Designing a minibinder for a cyanobacterial ASCH domain protein

An arginine on a loop, with a leucine beside it and a strand tyrosine nearby, marks the binding site on this target, an ASCH domain-containing protein from Cyanophyceae. Every structure here, and every gain, loss or tie, is a computed estimate rather than a measurement.

Target sequence: MSSILLSIRPEYAKKIFNCTKTVELRRVRPRLLNEGDLVVMYVSSPEKAVLGSFKVDSIVEKPIGKLWDEVEKIAGISNEEFYDYYKGIKVGVGIFLKDIRRFTQPVELHRLRNKLPDLKPPQSFRYLTDRQFNTVNSLGER

Starting binder, 65 residues: NKFFKKLSKSTKKKLKSIVAKIGSFAEARRKKAKKKGSDEGYAEVMALNKILEFLDKLDEMLAAQ

The two are predicted to dock like this:
Amino acid sequence: MSSILLSIRPEYAKKIFNCTKTVELRRVRPRLLNEGDLVVMYVSSPEKAVLGSFKVDSIVEKPIGKLWDEVEKIAGISNEEFYDYYKGIKVGVGIFLKDIRRFTQPVELHRLRNKLPDLKPPQSFRYLTDRQFNTVNSLGER
Amino acid sequence: NKFFKKLSKSTKKKLKSIVAKIGSFAEARRKKAKKKGSDEGYAEVMALNKILEFLDKLDEMLAAQ
Repeated sequence: MSSILLSIRPEYAKKIFNCTKTVELRRVRPRLLNEGDLVVMYVSSPEKAVLGSFKVDSIVEKPIGKLWDEVEKIAGISNEEFYDYYKGIKVGVGIFLKDIRRFTQPVELHRLRNKLPDLKPPQSFRYLTDRQFNTVNSLGER
Repeated sequence: NKFFKKLSKSTKKKLKSIVAKIGSFAEARRKKAKKKGSDEGYAEVMALNKILEFLDKLDEMLAAQ
């Protein structure tokens, strides 16, 4: 079992937390990420905080057109934005979400840096050790 | 990136295979290191995470072509 810290733009994170977006789209499948794994979400500027987590329900890798057909109603993205994101790519990755949880206390970047100085927010994602994950989760639940 | 876009299909296939082999090795090593539970095991997991993140980035560059 692995955990990741996933960077998400504020507009998409909002849709995840209100459950209108239940799939996250990426260009490649993270090697260590599997069904049942936990993901903590770093919401980028202006939020600059880890706001919550989700569990991976499933991961699909499909040709771009077939991926769109499957996720268009739940991806929280327009057709134009989707095809722009996948420009030049033949196979896309859908990470389906479940057990979406908003932290009781956002873990702002200064709190994250204080407890985990070696952990910088990624441009896309990064793997966490169990210690790192537990620390982030503890900060967010208290 | 421009360099990866200029590579032939044959060269890209070879690179993807090499990345996959290195990835499989790094994943197995990380699993063993995680089971140790020692400070040395923890440090090894952190180093292997960085390697695996780099390999994931290479996969993205090769896919974007």

That arginine is target Arg31, and it forms salt bridges with Asp56 and Asp59 in the binder's third helix. The same helix runs past target Tyr127 and Thr129, while the second helix reaches target Leu32, Met1 and Asp130. Each mutant is made from, and compared with, the best design so far, called the working design.

What happens when E27Q removes a charge from the second helix?

Result: Predicted affinity is essentially unchanged, so the working design stays. Binder Glu27 rests against target Leu32. Glutamine keeps that contact and adds a hydrogen bond to the backbone of target Arg31, suggesting that the negative charge is dispensable.

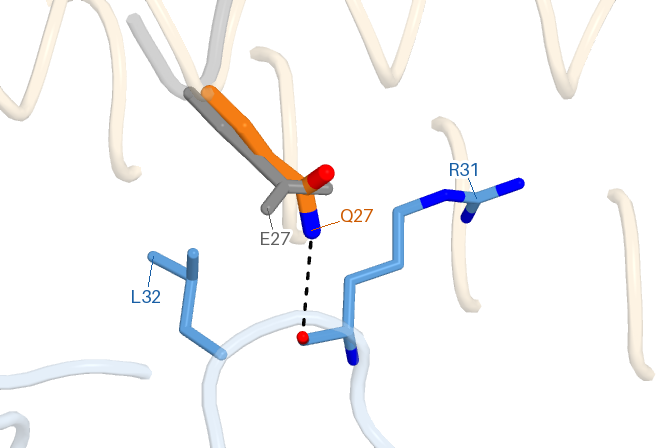
E27Q is shown with the old side chain in gray, the new one in orange, and target Arg31 and Leu32 in blue. The close-ups each come from a single predicted structure, whose polar contacts are dashed; the text counts only contacts that most of the models share.

How does an aromatic ring fare in the third helix, as L52Y?

Result: The mutant underperforms in silico. Binder Leu52 nestles against target Leu32 and Tyr127, whereas the tyrosine mutant cannot be placed reliably. This hydrophobic patch may lack room for a larger ring with a polar tip.

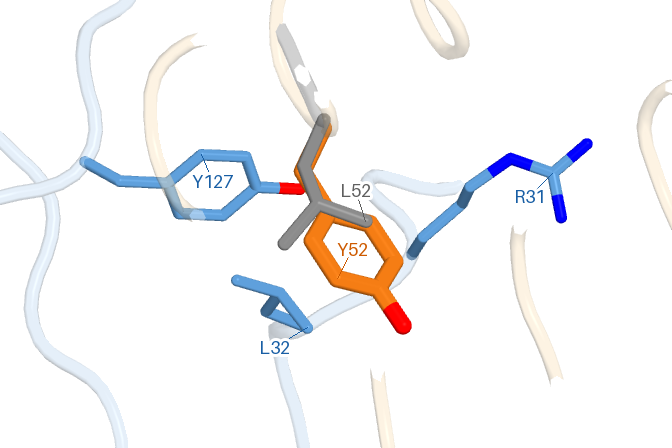
L52Y is shown with target Arg31, Leu32 and Tyr127.

What does L55E do, one turn along the same helix?

Result: Predicted affinity falls sharply. Binder Leu55 only grazes target Arg31, so direct contact explains little, and the mutant's placement is uncertain. Leucine may help hold the binder's helices together, a job ill suited to a charged group.

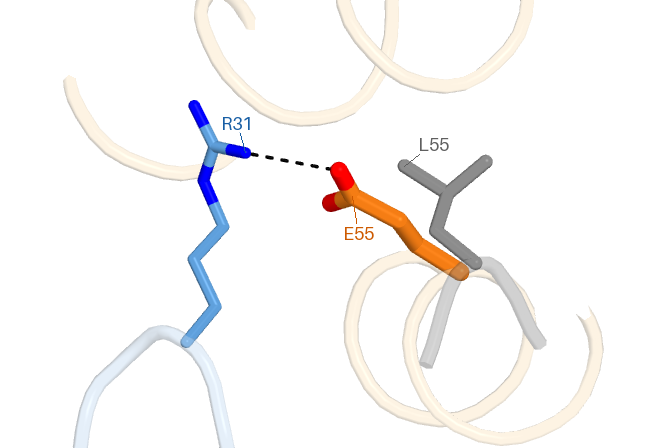
L55E appears beside target Arg31.

What if E27D keeps the charge but shortens the side chain?

Result: The mutation is computed to be unfavorable. No dependable model of the complex emerges. Since glutamine is tolerated here, the likely problem is reach: aspartate has one less methylene to lay against target Leu32.

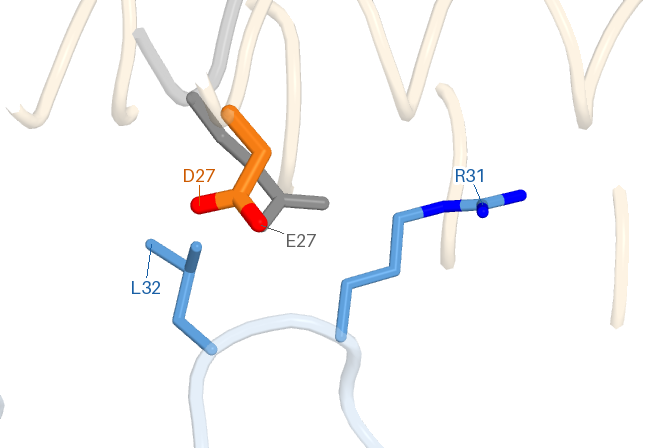
E27D appears with target Arg31 and Leu32.

How does the second helix respond to K34N?

Result: Predicted affinity falls steeply. Binder Lys34 donates a hydrogen bond to the backbone of target Met1 and pairs with target Asp130. The mutant has no clear binding geometry, and short, neutral asparagine probably cannot span these partners.

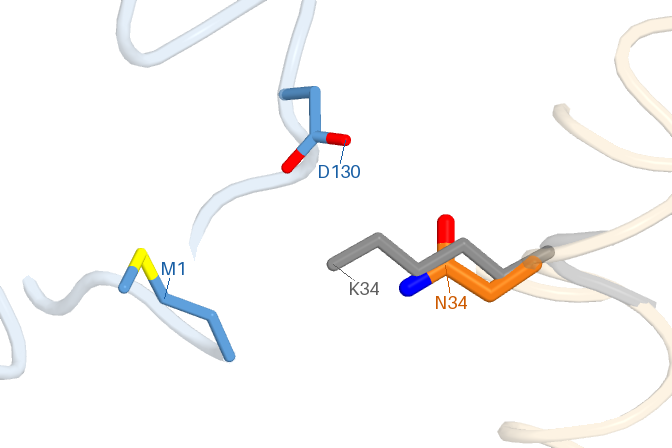
K34N is overlaid on the earlier design's pose, near target Met1 and Asp130.

What comes of combining M46Y and E60K in the third helix?

Result: The pair underperforms in silico. Binder Met46 lightly brushes target Asp118, Thr129 and Gln132, while binder Glu60 lies against target Val28 and forms a salt bridge with target Arg27. Lysine could repel that arginine, but the mutant's structure is uncertain and neither mutation is tested alone.

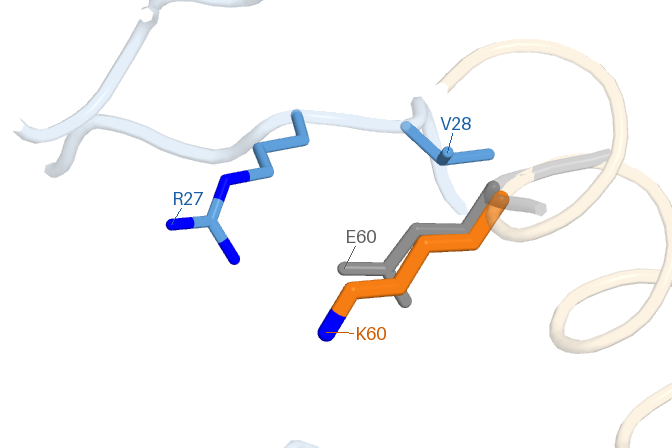
E60K is drawn with target Arg27 and Val28.

What if N49L and D56I make the third helix more hydrophobic?

Result: The combination is computed to be strongly unfavorable. Binder Asn49 leans on target Tyr127. Binder Asp56 hydrogen-bonds to that tyrosine, contacts target Phe125 and pairs with target Arg31. Isoleucine cannot supply those polar bonds, which may explain why the mutant finds no convincing fit, although N49L could contribute.

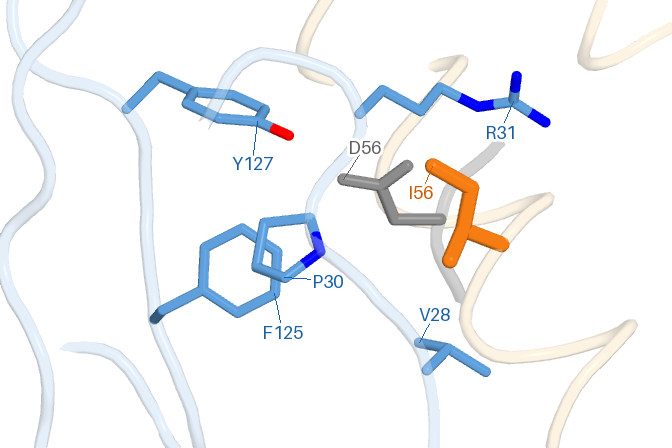
D56I is overlaid on the earlier design's pose, near target Arg31, Phe125 and Tyr127.

What follows when R30V puts a small nonpolar residue in the second helix?

Result: Predicted affinity rises, and this mutant becomes the working design. Binder Arg30 contacts target Leu32, whereas valine makes no lasting target contact. Elsewhere, binder Asp39 gains a salt bridge to target Arg131, and binder Leu52 meets target Arg31. Removing a bulky positive group may let the helices settle better on this arginine-rich surface.

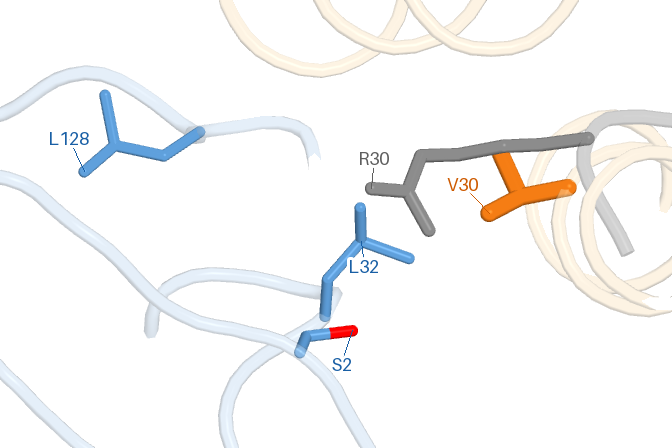
R30V is shown with target Ser2, Leu32 and Leu128.

With Val30 in place, how do E27D and D56L fare together?

Result: The mutant underperforms badly in silico. In the working design, binder Glu27 and Asp56 both form salt bridges with target Arg31. Shortening one acid and removing the other plausibly disrupts that arrangement, though no trustworthy structure shows how.

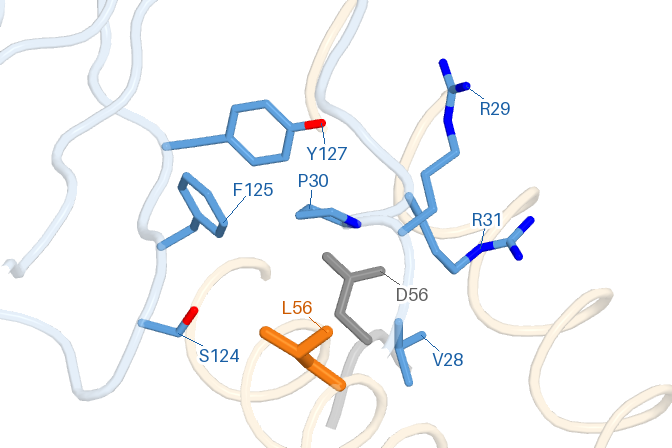
D56L appears among target residues including Arg31, Phe125 and Tyr127.

What is the effect of a polar amide in the third helix, from V45N?

Result: There is a large fall in predicted affinity. Both binder Val45 and its replacement sit against target Thr129, so the contacts do not explain it. Asparagine may lose water in this spot without gaining hydrogen bonds in return.

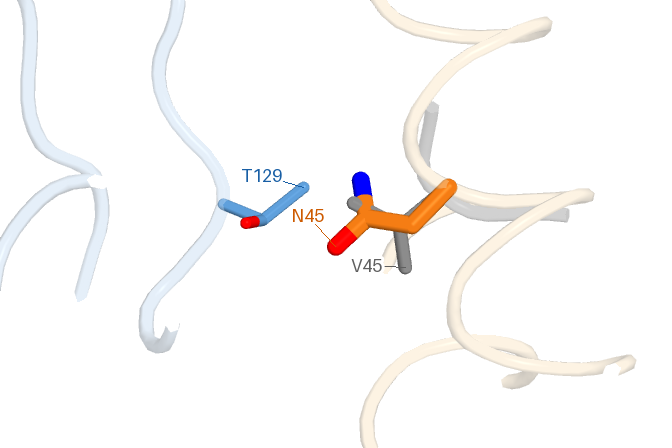
V45N is drawn beside target Thr129.

What happens when Y42W enlarges a ring early in the third helix?

Result: Predicted affinity falls. Binder Tyr42 lies against target Thr129 and Arg131, but tryptophan merely skims target Asp130. The salt bridge from binder Asp39 to target Arg131 also disappears, suggesting that the larger ring fits poorly and unsettles its neighbors.

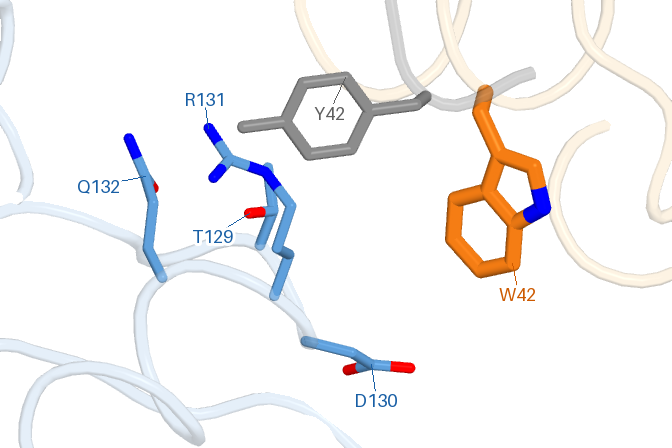
Y42W is shown with target Thr129, Asp130, Arg131 and Gln132.

How does V19Y, in the second helix, affect the design?

Result: It is computed to be highly unfavorable. Binder Val19 has only a glancing contact with target Arg31, and the mutant's position on the target is unresolved. Tyrosine might crowd the binder's own helices, but the contacts cannot establish this.

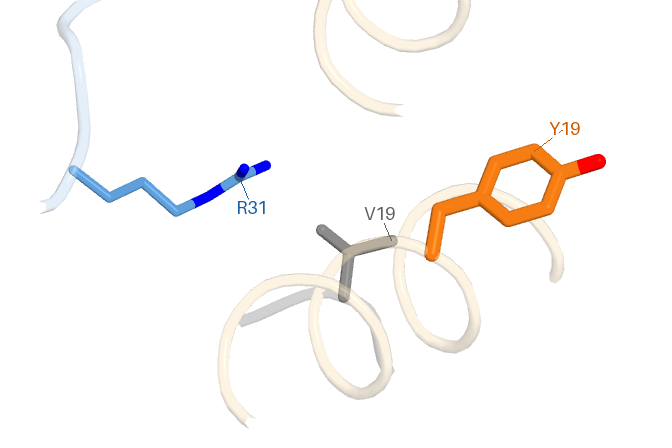
V19Y appears with target Arg31.

What if L55D and D56W shift the aspartate by one position and put a ring in its place?

Result: Predicted affinity falls a long way. The mutant gives up binder Leu55, at the fringe of the interface, along with the carboxylate that bonds to target Arg31 and Tyr127. It cannot be modelled with confidence, and either loss could be responsible.

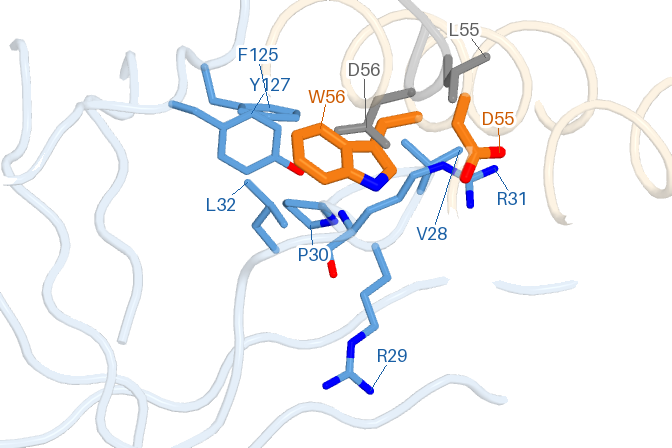
D56W and L55D are overlaid on the earlier design's pose, near target Arg31, Leu32, Phe125 and Tyr127.

How do two conservative mutations, E27D and V45T, behave together?

Result: They underperform by a wide margin in silico. Binder Glu27 engages target Arg31 and Leu32, and binder Val45 meets target Thr129, but the mutant's contacts are uncertain. Threonine resembles valine in shape, so its polarity may add to the cost of E27D, although V45T is not isolated.

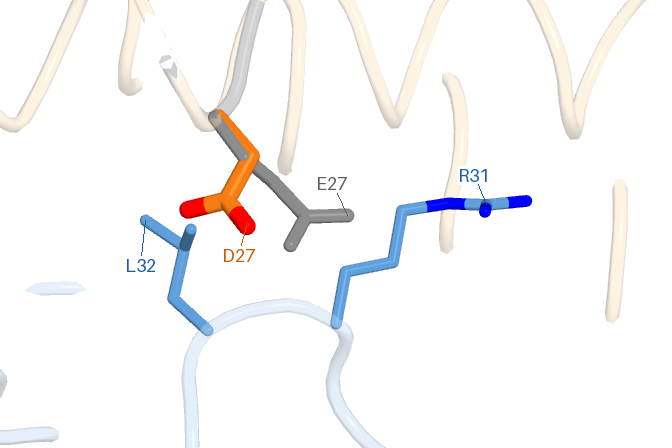
E27D is drawn beside target Arg31 and Leu32.

What does K34N do now that the binder carries Val30?

Result: Again it is computed to be very unfavorable, with no reliable fit. The links from binder Lys34 to target Met1 and Asp130 appear to matter in both backgrounds.

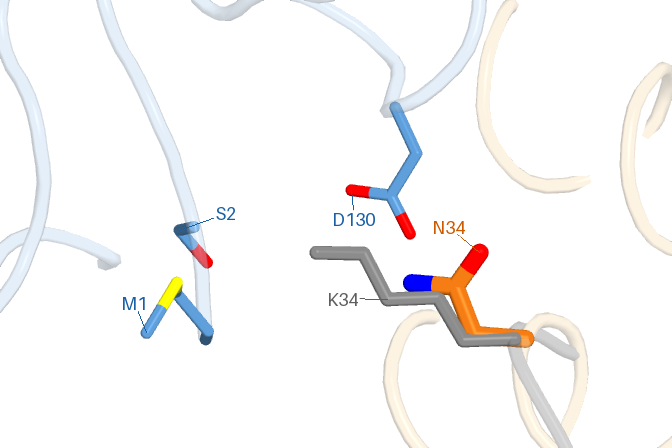
K34N is superimposed on the earlier design's pose, with target Met1, Ser2 and Asp130.

What comes of pairing E27M with M46K?

Result: The mutant outperforms the working design in silico, and both mutations are carried forward. Binder Met27 loses glutamate's salt bridge but stays against target Arg31 and Leu32, consistent with length mattering more than charge. Where binder Met46 makes only faint contacts, lysine rests on target Thr129 and forms a salt bridge with target Asp118. The backbone of binder Leu55 also gains a hydrogen bond to target Arg31. Neither mutation can be credited separately.

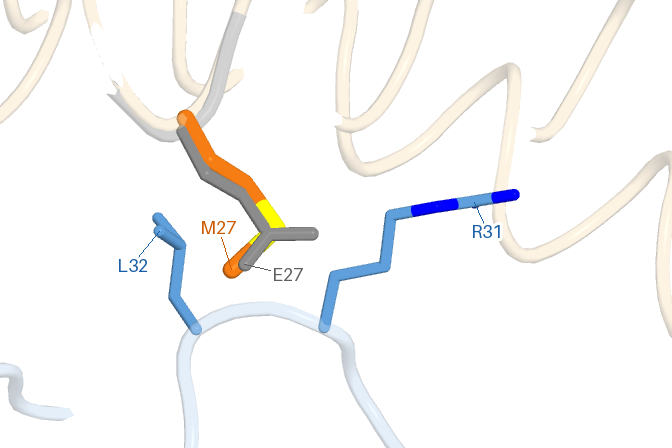
E27M is shown with target Arg31 and Leu32.

What happens when Y42E trades the ring for an acid?

Result: Predicted affinity rises, and Y42E joins the working design. Binder Glu42 keeps tyrosine's contacts with target Thr129 and Arg131, adding a hydrogen bond to the former and a salt bridge to the latter. The backbone of binder Ser38 also bonds to that arginine. Taken with Y42W, this suggests that complementary charge serves better here than aromatic bulk.

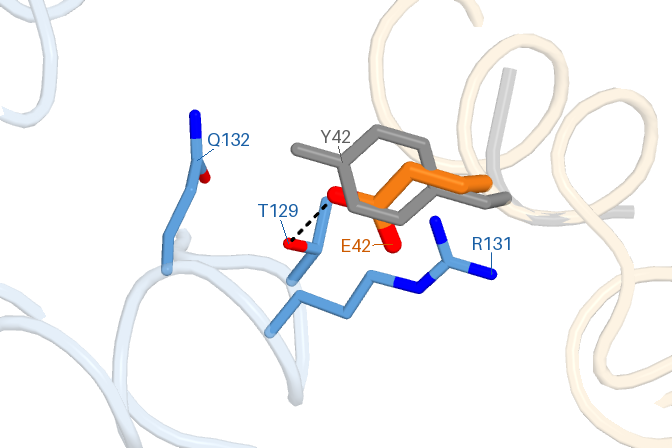
Y42E appears with target Thr129, Arg131 and Gln132.

How does E53K in the third helix fare alongside A64Y in the tail?

Result: The pair is computed to be strongly unfavorable and is not kept. Binder Glu53 pairs with target Arg126 and hydrogen-bonds to the backbone of target Tyr127; lysine does neither, simply lying against target Leu32 and Tyr127. Binder Ala64 brushes target Gly88 and Ile89, whereas tyrosine meets target Gln123. Distant hydrogen bonds from binder Lys34, Ser38 and Glu42 vanish too, suggesting that the whole binder shifts. Charge reversal is a plausible cause, but A64Y may share the blame.

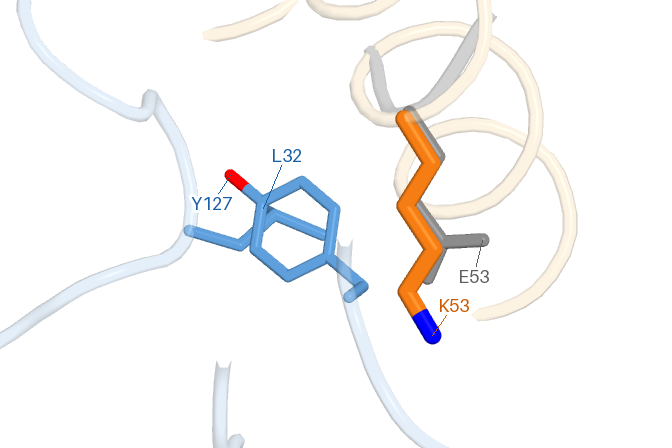
E53K is shown with the old binder laid onto the new pose, near target Leu32 and Tyr127.

The best design overall carries E27M, R30V, Y42E and M46K. It far outperforms the starting binder in silico, and its interface is predicted with confidence.

Final sequence: NKFFKKLSKSTKKKLKSIVAKIGSFAMARVKKAKKKGSDEGEAEVKALNKILEFLDKLDEMLAAQ

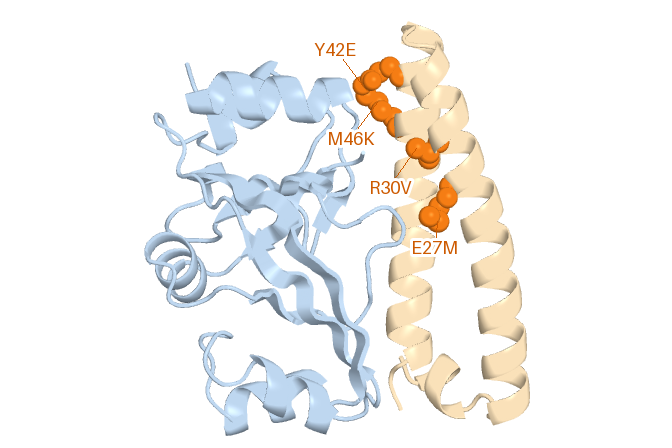
The final complex shows the target in pale blue and the binder in pale orange, with side chains that differ from the start as orange spheres.

The predictions favor a binder that lines one helix with acids facing the target's arginines. Binder Asp39 and Glu42 meet target Arg131, binder Glu53 meets target Arg126, binder Asp56 and Asp59 meet target Arg31, and binder Glu60 meets target Arg27. Binder Glu53 and Asp56 also hydrogen-bond to target Tyr127. A long positive side chain is favored at binder position 34, facing target Met1 and Asp130. Lysine also fits at binder position 46, though its bridge to target Asp118 is absent from the final model.

Among these charges, the models prefer nonpolar residues of modest size: binder Val45 against target Thr129, binder Leu52 against target Leu32 and Tyr127, and valine over arginine at binder position 30. Binder position 27 appears to need enough length to reach target Arg31 and Leu32, with charge optional.

The predictions argue against shortening binder residues 27 or 34, adding bulkier rings at 19, 42 or 52, and putting polar side chains at 45 or 55. Replacing the acids at binder positions 53, 56 or 60 is also disfavored, although that evidence comes only from double mutants. Binder Val19 and Leu55 show that a side chain with little target contact can still matter greatly to predicted affinity.